Nanobody design against a Nostocales PAS fold-4 domain protein

The target is a PAS fold-4 domain-containing protein from Nostocales: MNCLNKGKIQPNAAGILVVDSNRTMVSLNRNFLDLWSLSKHLIMSRDDEQVLKFVCKQFEYPKSFFKEVKEIYMQQHLEIHDTIQLKDGRIFERHSQPQWLEDKYVGRLWMFSCIAESRLANNLLESSVTSCKYPIVVNL

The starting binder is a 116-residue nanobody (VHH): QVQLQESGGGLVQAGGSLRLSCAASGNTSSIEAMGWYRQAPGKEREFVAGIDDSGTSYADSVKGRFTISRDNAKNTVYLQMNSLKPEDTAVYYCAALLKETLRTYWGQGTQVTVSS

Predicted complex (target, then binder):
Amino acid sequence: MNCLNKGKIQPNAAGILVVDSNRTMVSLNRNFLDLWSLSKHLIMSRDDEQVLKFVCKQFEYPKSFFKEVKEIYMQQHLEIHDTIQLKDGRIFERHSQPQWLEDKYVGRLWMFSCIAESRLANNLLESSVTSCKYPIVVNL
Amino acid sequence: QVQLQESGGGLVQAGGSLRLSCAASGNTSSIEAMGWYRQAPGKEREFVAGIDDSGTSYADSVKGRFTISRDNAKNTVYLQMNSLKPEDTAVYYCAALLKETLRTYWGQGTQVTVSS
């Protein structure tokens, strides 16, 4: 259970990407395109590297983000669950885990949800604004 | 399932023109977008041109020379290639993006060779 309050509202528009061991995109949903503002022709290529080159430009430090993601791919056992902040102020919850067929690494799942910009602790000086917020879907 | 068949490739002199066709068959009502990619030996496959209900798009290297179009009655997409250069030499692949699954189907490719 990863919901802070277990509220009755359950946004379910997480962006999902699954890549195989060659970093070919083998599955994705519409929300993934929408969250990252991806063109249809970019995703038609099925080339995760090309998508990453586009996506990293949405961060304050594109080279640093690009390198971080490449390092995640190098660590096949790594599972992550963190937040990332885009330069336009959006904050995404990011989840990533490897995919295995028996003992063999066969790819990696990525999930993203727009959860807010930063928020004030109580509400008095809240400066965060969000138009999208979704819980993380852990399994395919 | 969708099957794609490219045709129209061949050998052409620099400055010439060629028209590629990509005929889609099978569950063609599920197609959201179609496009052309190319791959020269030793290079990555690269986007050339795409078409969907919102319009067309082109790689910078082909703008003004190539035109993508479609005939919905025939489920066929065309790539008109004008002012061809030796650098356009590649295997050209047709691709289709499906609405529901967002899967991409590829044709087998057609060779375009531009001689100087």

Residues are numbered sequentially along each chain, not by an antibody scheme. The target site comprises a strand (Val26 to Leu28), helical residues including Arg30, Leu33 and Lys40 to Ser45, and the loop residues Asn29, Ser39 and Arg46. At the outset, the binder's Glu32 and Asp52 form salt bridges with target Lys40, and Glu32 also pairs with Arg30. CDR3 lies against target Leu28 to Arg30 and Ile43, Met44 and Arg46, while framework residues meet His41, Met44 and Ser45. All structures here, and all verdicts on whether an edit helps binding, come from computation rather than experiment.

1. The design combining G50N, D52W and L102I has a strongly negative predicted effect. In the starting binder, CDR2 Gly50 grazes target His41, Asp52 pairs with Lys40, and CDR3 Leu102 rests on Leu28, Asn29 and Arg30 while its backbone hydrogen-bonds to Arg46. The edited binder cannot be placed reliably, so its contacts are unknown. Added bulk, a lost charge or altered branching could each contribute.

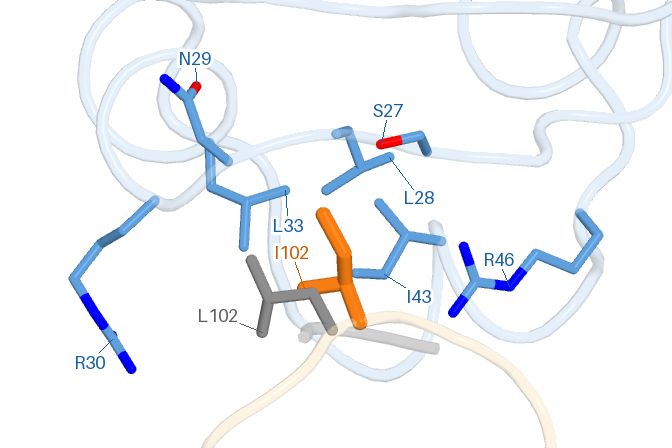
L102I beside target Ser27 to Arg30, Leu33, Ile43 and Arg46, with the old side chain gray, the new one orange and target residues blue. Here and below, any dashes link polar atoms that lie close in one sampled model; the text follows the consensus of the predictions, so the two can differ.

2. For M34T in CDR1, the predicted effect is neutral. Methionine only brushes target His41 and Met44, and the shorter threonine brushes Met44 alone. Binder Tyr37 also stops packing on target Ser45. These contacts seem peripheral, and the starting design remains the current lead.

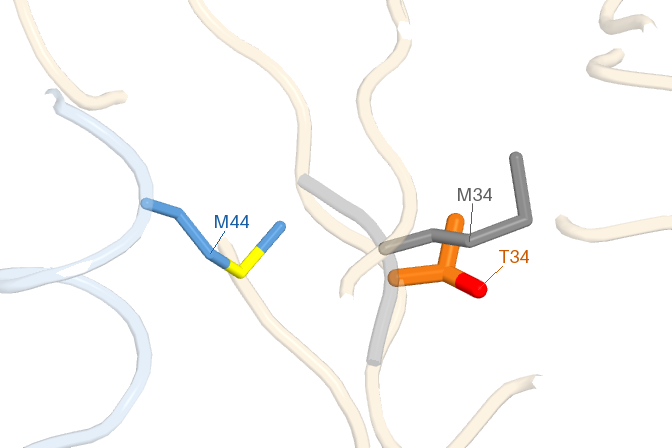
M34T with target Met44.

3. R103Q gives a positive predicted effect. The CDR3 arginine makes only glancing contact with target Arg46, whereas glutamine hydrogen-bonds to the backbone of target Val26. A neutral amide probably suits this spot because it can engage the strand without bringing a second positive charge near Arg46. This design becomes the current lead.

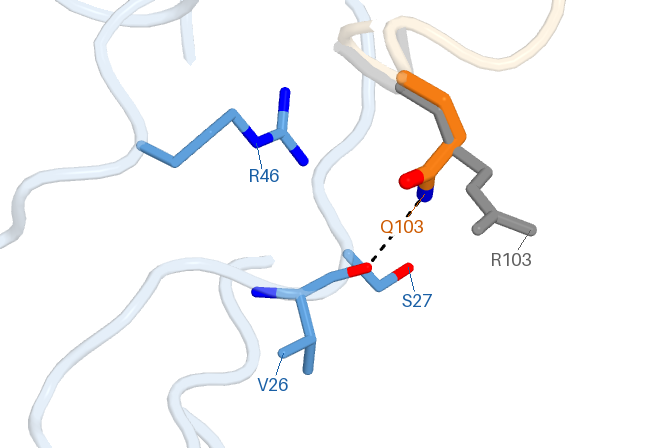
R103Q with target Val26, Ser27 and Arg46.

4. The predicted effect of T104F is positive, and the edit is carried forward. In CDR3, Thr104 packs against target Met44 and Arg46 and hydrogen-bonds to Arg46 and the Met44 backbone. Phenylalanine gives up both bonds but keeps the packing. Around it, binder Ala33 and Phe47 gain contact with Met44, and Tyr37 moves its hydrogen bond from the His41 backbone to that of Met44. Phe47 leaves His41, and Tyr37 no longer packs on Ser45. The likely benefit is a more complete nonpolar enclosure of the methionine.

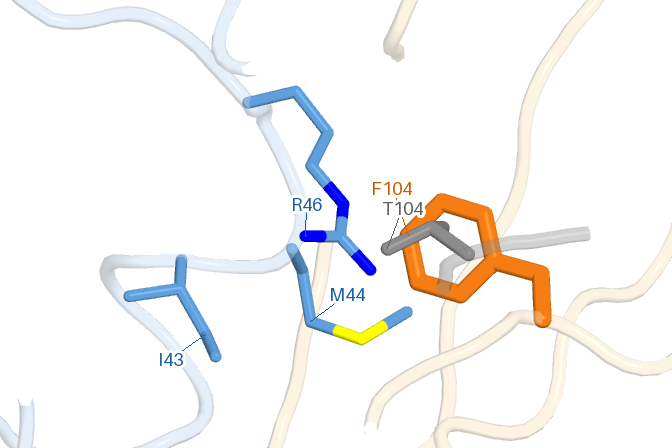
T104F with target Ile43, Met44 and Arg46.

5. With I51N in CDR2, the predicted effect is negligible. Both side chains sit at the margin of target His41, so the change in polarity apparently matters little to the interface. The current lead keeps isoleucine.

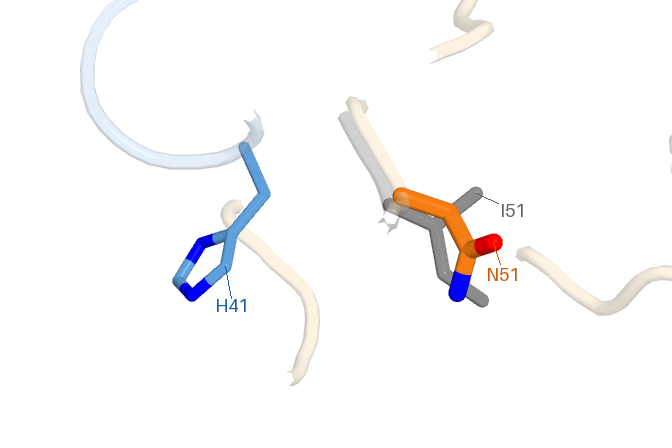
I51N with target His41.

6. D52E has a negative predicted effect and is dropped. In the current lead, CDR2 Asp52 packs against target Lys40 and His41 and hydrogen-bonds to their backbones. Glutamate does the same, but binder Ala33 loses contact with Lys40 while Ser57 gains packing on His41. Since the charge is unchanged, the extra methylene may be upsetting a closely spaced fit.

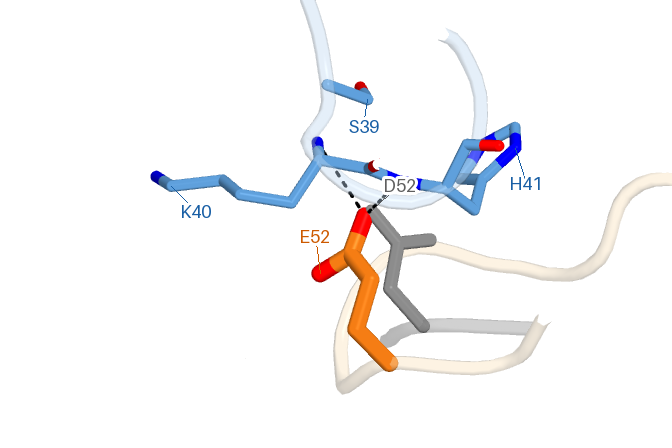
D52E with target Ser39, Lys40 and His41.

7. Taken together, I51L, L102Q and F104I have a negative predicted effect. Binder position 51 stays marginal to target His41, and Ile104 meets Met44 and Arg46 as phenylalanine does. Gln102 retains Leu28, Asn29 and the backbone bond to Arg46, but loses the leucine's packing on Arg30 and Leu33. Binder Lys99 also loses its backbone bond to Arg30. A polar amide in a partly hydrophobic patch is a plausible cause, though the edits are not separated here. None is kept.

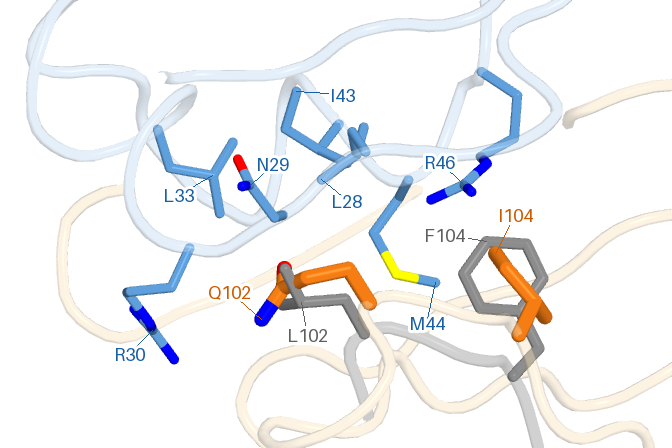
L102Q and F104I with target Leu28 to Arg30, Leu33, Ile43, Met44 and Arg46.

8. S54R leaves the current lead in place, its predicted effect being neutral. The CDR2 serine hydrogen-bonds to target Ser39, and arginine packs against that residue instead. Tolerance of so much extra length suggests an open edge of the interface.

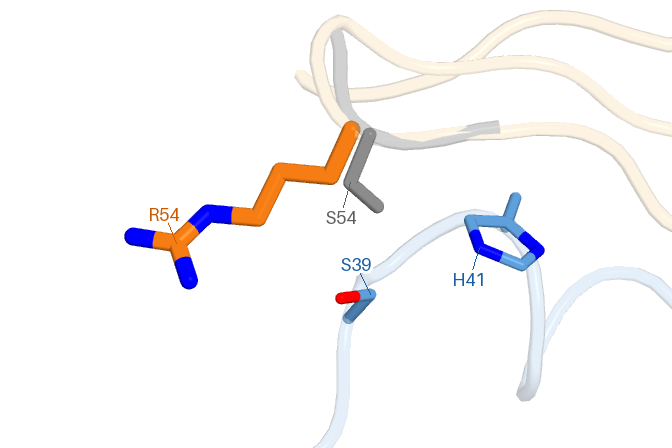
S54R with target Ser39 and His41.

9. For K99W in CDR3, the predicted effect is strongly negative. Lysine engages target Arg30 through a backbone hydrogen bond. Tryptophan packs on Arg30 but loses that bond, and the one from binder Leu102 to target Arg46 goes too. The bulky indole probably displaces the loop, at a cost its packing cannot repay. Lys99 stays.

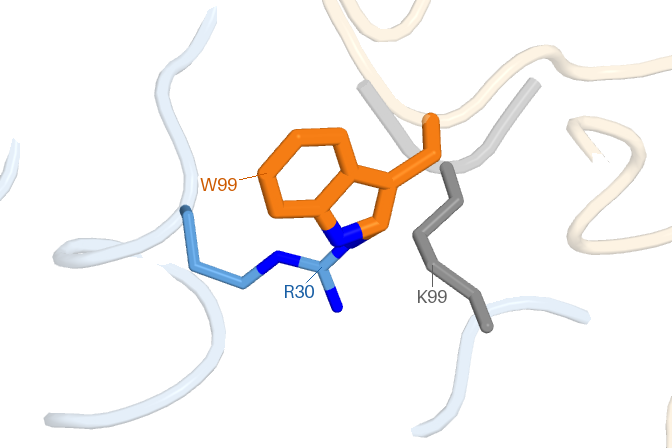
K99W with target Arg30.

10. A strongly negative predicted effect follows T56P in CDR2. The threonine's backbone hydrogen-bonds to target His41, which proline only grazes. The binder also loses hydrogen bonds from Ser54 to Ser39, Ser57 to His41 and Leu102 to Arg46, despite a new Asp52 bond and Ser57 packing at His41. Proline lacks an amide hydrogen and restricts the backbone, so it may reshape CDR2 and shift the whole binder. The edit is discarded.

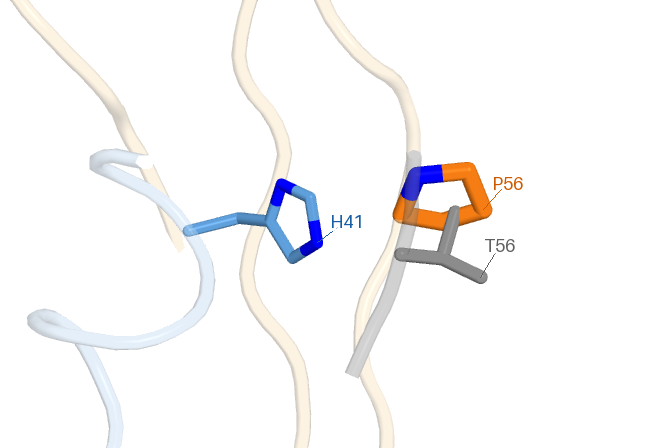
T56P with target His41.

11. S54D is neutral in its predicted effect and is not adopted. Aspartate preserves the serine's hydrogen bond to target Ser39 and adds some packing there. With arginine also tolerated, this binder position seems indifferent to charge.

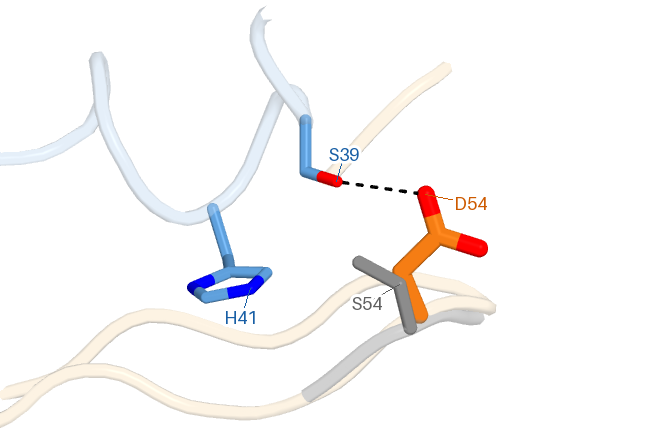
S54D with target Ser39 and His41.

12. The predicted effect of G35V in CDR1 is negative, so glycine stays. Valine packs on target Met44, which glycine scarcely reaches. However, binder Ala33 loses both Lys40 and Met44, and Asp52 loses its bond to the Lys40 backbone. New contacts from Asp52 to His41 and Met44, and from binder Glu44 to target Asn22, do not compensate. Glycine probably leaves room that the methionine needs to seat properly.

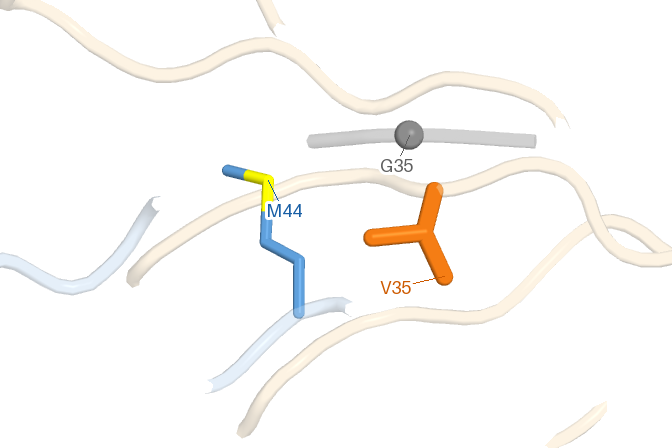
G35V with target Met44.

13. L102I, now on its own, has a strongly negative predicted effect. The binder's leucine contacts target Leu28, Asn29, Arg30 and Leu33, with its backbone bonded to Arg46. Isoleucine lies along Met25 to Leu28 instead, keeping only Leu28 and losing the bond. The two are equally hydrophobic, so branching next to the backbone is the likely problem. This edit may also account for much of the first design's loss. The current lead retains leucine.

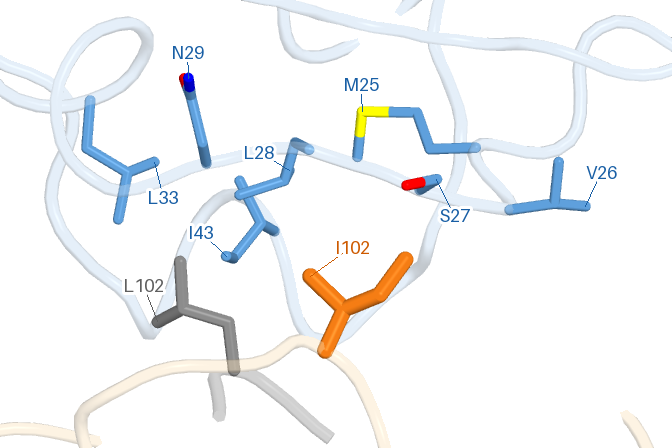
L102I with target Met25 to Asn29, Leu33 and Ile43.

14. A95S, at the base of CDR3, produces a negative predicted effect and is set aside. Either residue is barely within reach of target Met44, so the direct contacts do not explain the result. The backbone bond from binder Leu102 to target Arg46 disappears, which may reflect a small shift in the loop.

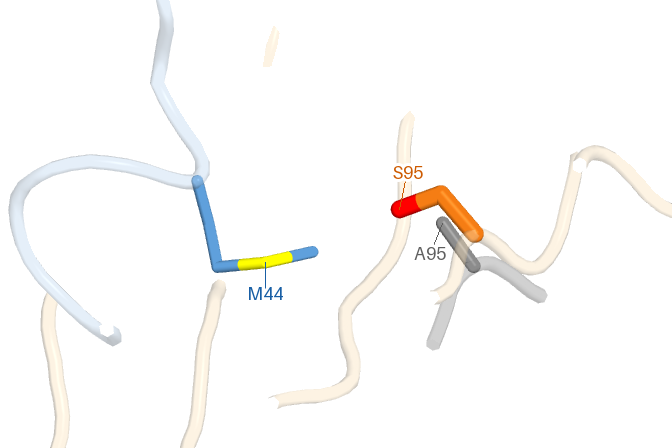
A95S with target Met44.

15. For T56R, S57R and F104L together, the predicted effect is positive, making this design the current lead. In CDR2, Arg56 gives up the threonine's backbone bond to target His41. Ser57 hydrogen-bonds to both the side chain and backbone of His41, whereas Arg57 keeps the side-chain bond and packs along His41 and Leu42. Leu104 preserves the packing on Met44 and Arg46, and binder Ser54 loses its bond to Ser39. The longer reach of Arg57 may help, but no single edit can be credited. The result also suggests that proline's cost at position 56 goes beyond one lost bond.

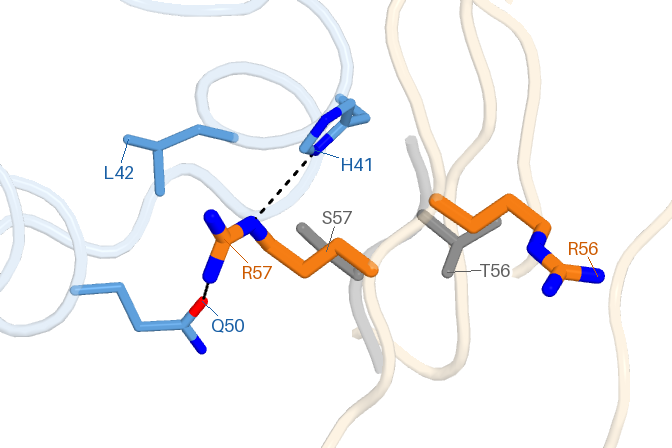
S57R and T56R with target His41, Leu42 and Gln50.

The best design overall carries T56R, S57R, R103Q and T104L, and is predicted to bind far better than the start, with a confidently modelled interface: QVQLQESGGGLVQAGGSLRLSCAASGNTSSIEAMGWYRQAPGKEREFVAGIDDSGRRYADSVKGRFTISRDNAKNTVYLQMNSLKPEDTAVYYCAALLKETLQLYWGQGTQVTVSS

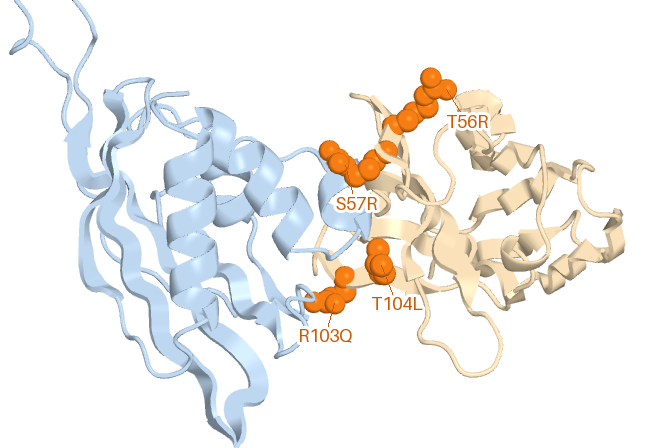
The final complex, with the target pale blue, the binder pale orange and side chains that differ from the start shown as orange spheres.

The predictions favor a binder that surrounds target Met44 with nonpolar side chains: Ala33, Phe47 and a hydrophobic residue at 104, either phenylalanine or, in the best design, leucine. Gly35 leaves room there, and Tyr37 bonds to the target backbone. In CDR3, they favor leucine specifically at 102, against target Leu28 to Arg30 and Leu33, and a neutral amide at 103 for the Val26 backbone. The backbone bonds from binder Lys99 to Arg30 and Leu102 to Arg46 are worth preserving, as is the Glu32 salt bridge to Arg30.

At target Lys40 and His41, the models prefer the short aspartate at binder position 52 and accommodate arginines at 56 and 57, with Leu97 covering Lys40 and Ile43. Positions 34, 51 and 54 tolerate the replacements tried. The predictions argue against added bulk at 35, 52 or 99, proline at 56, serine at 95 and isoleucine at 102, even where the edit looks conservative or adds a contact.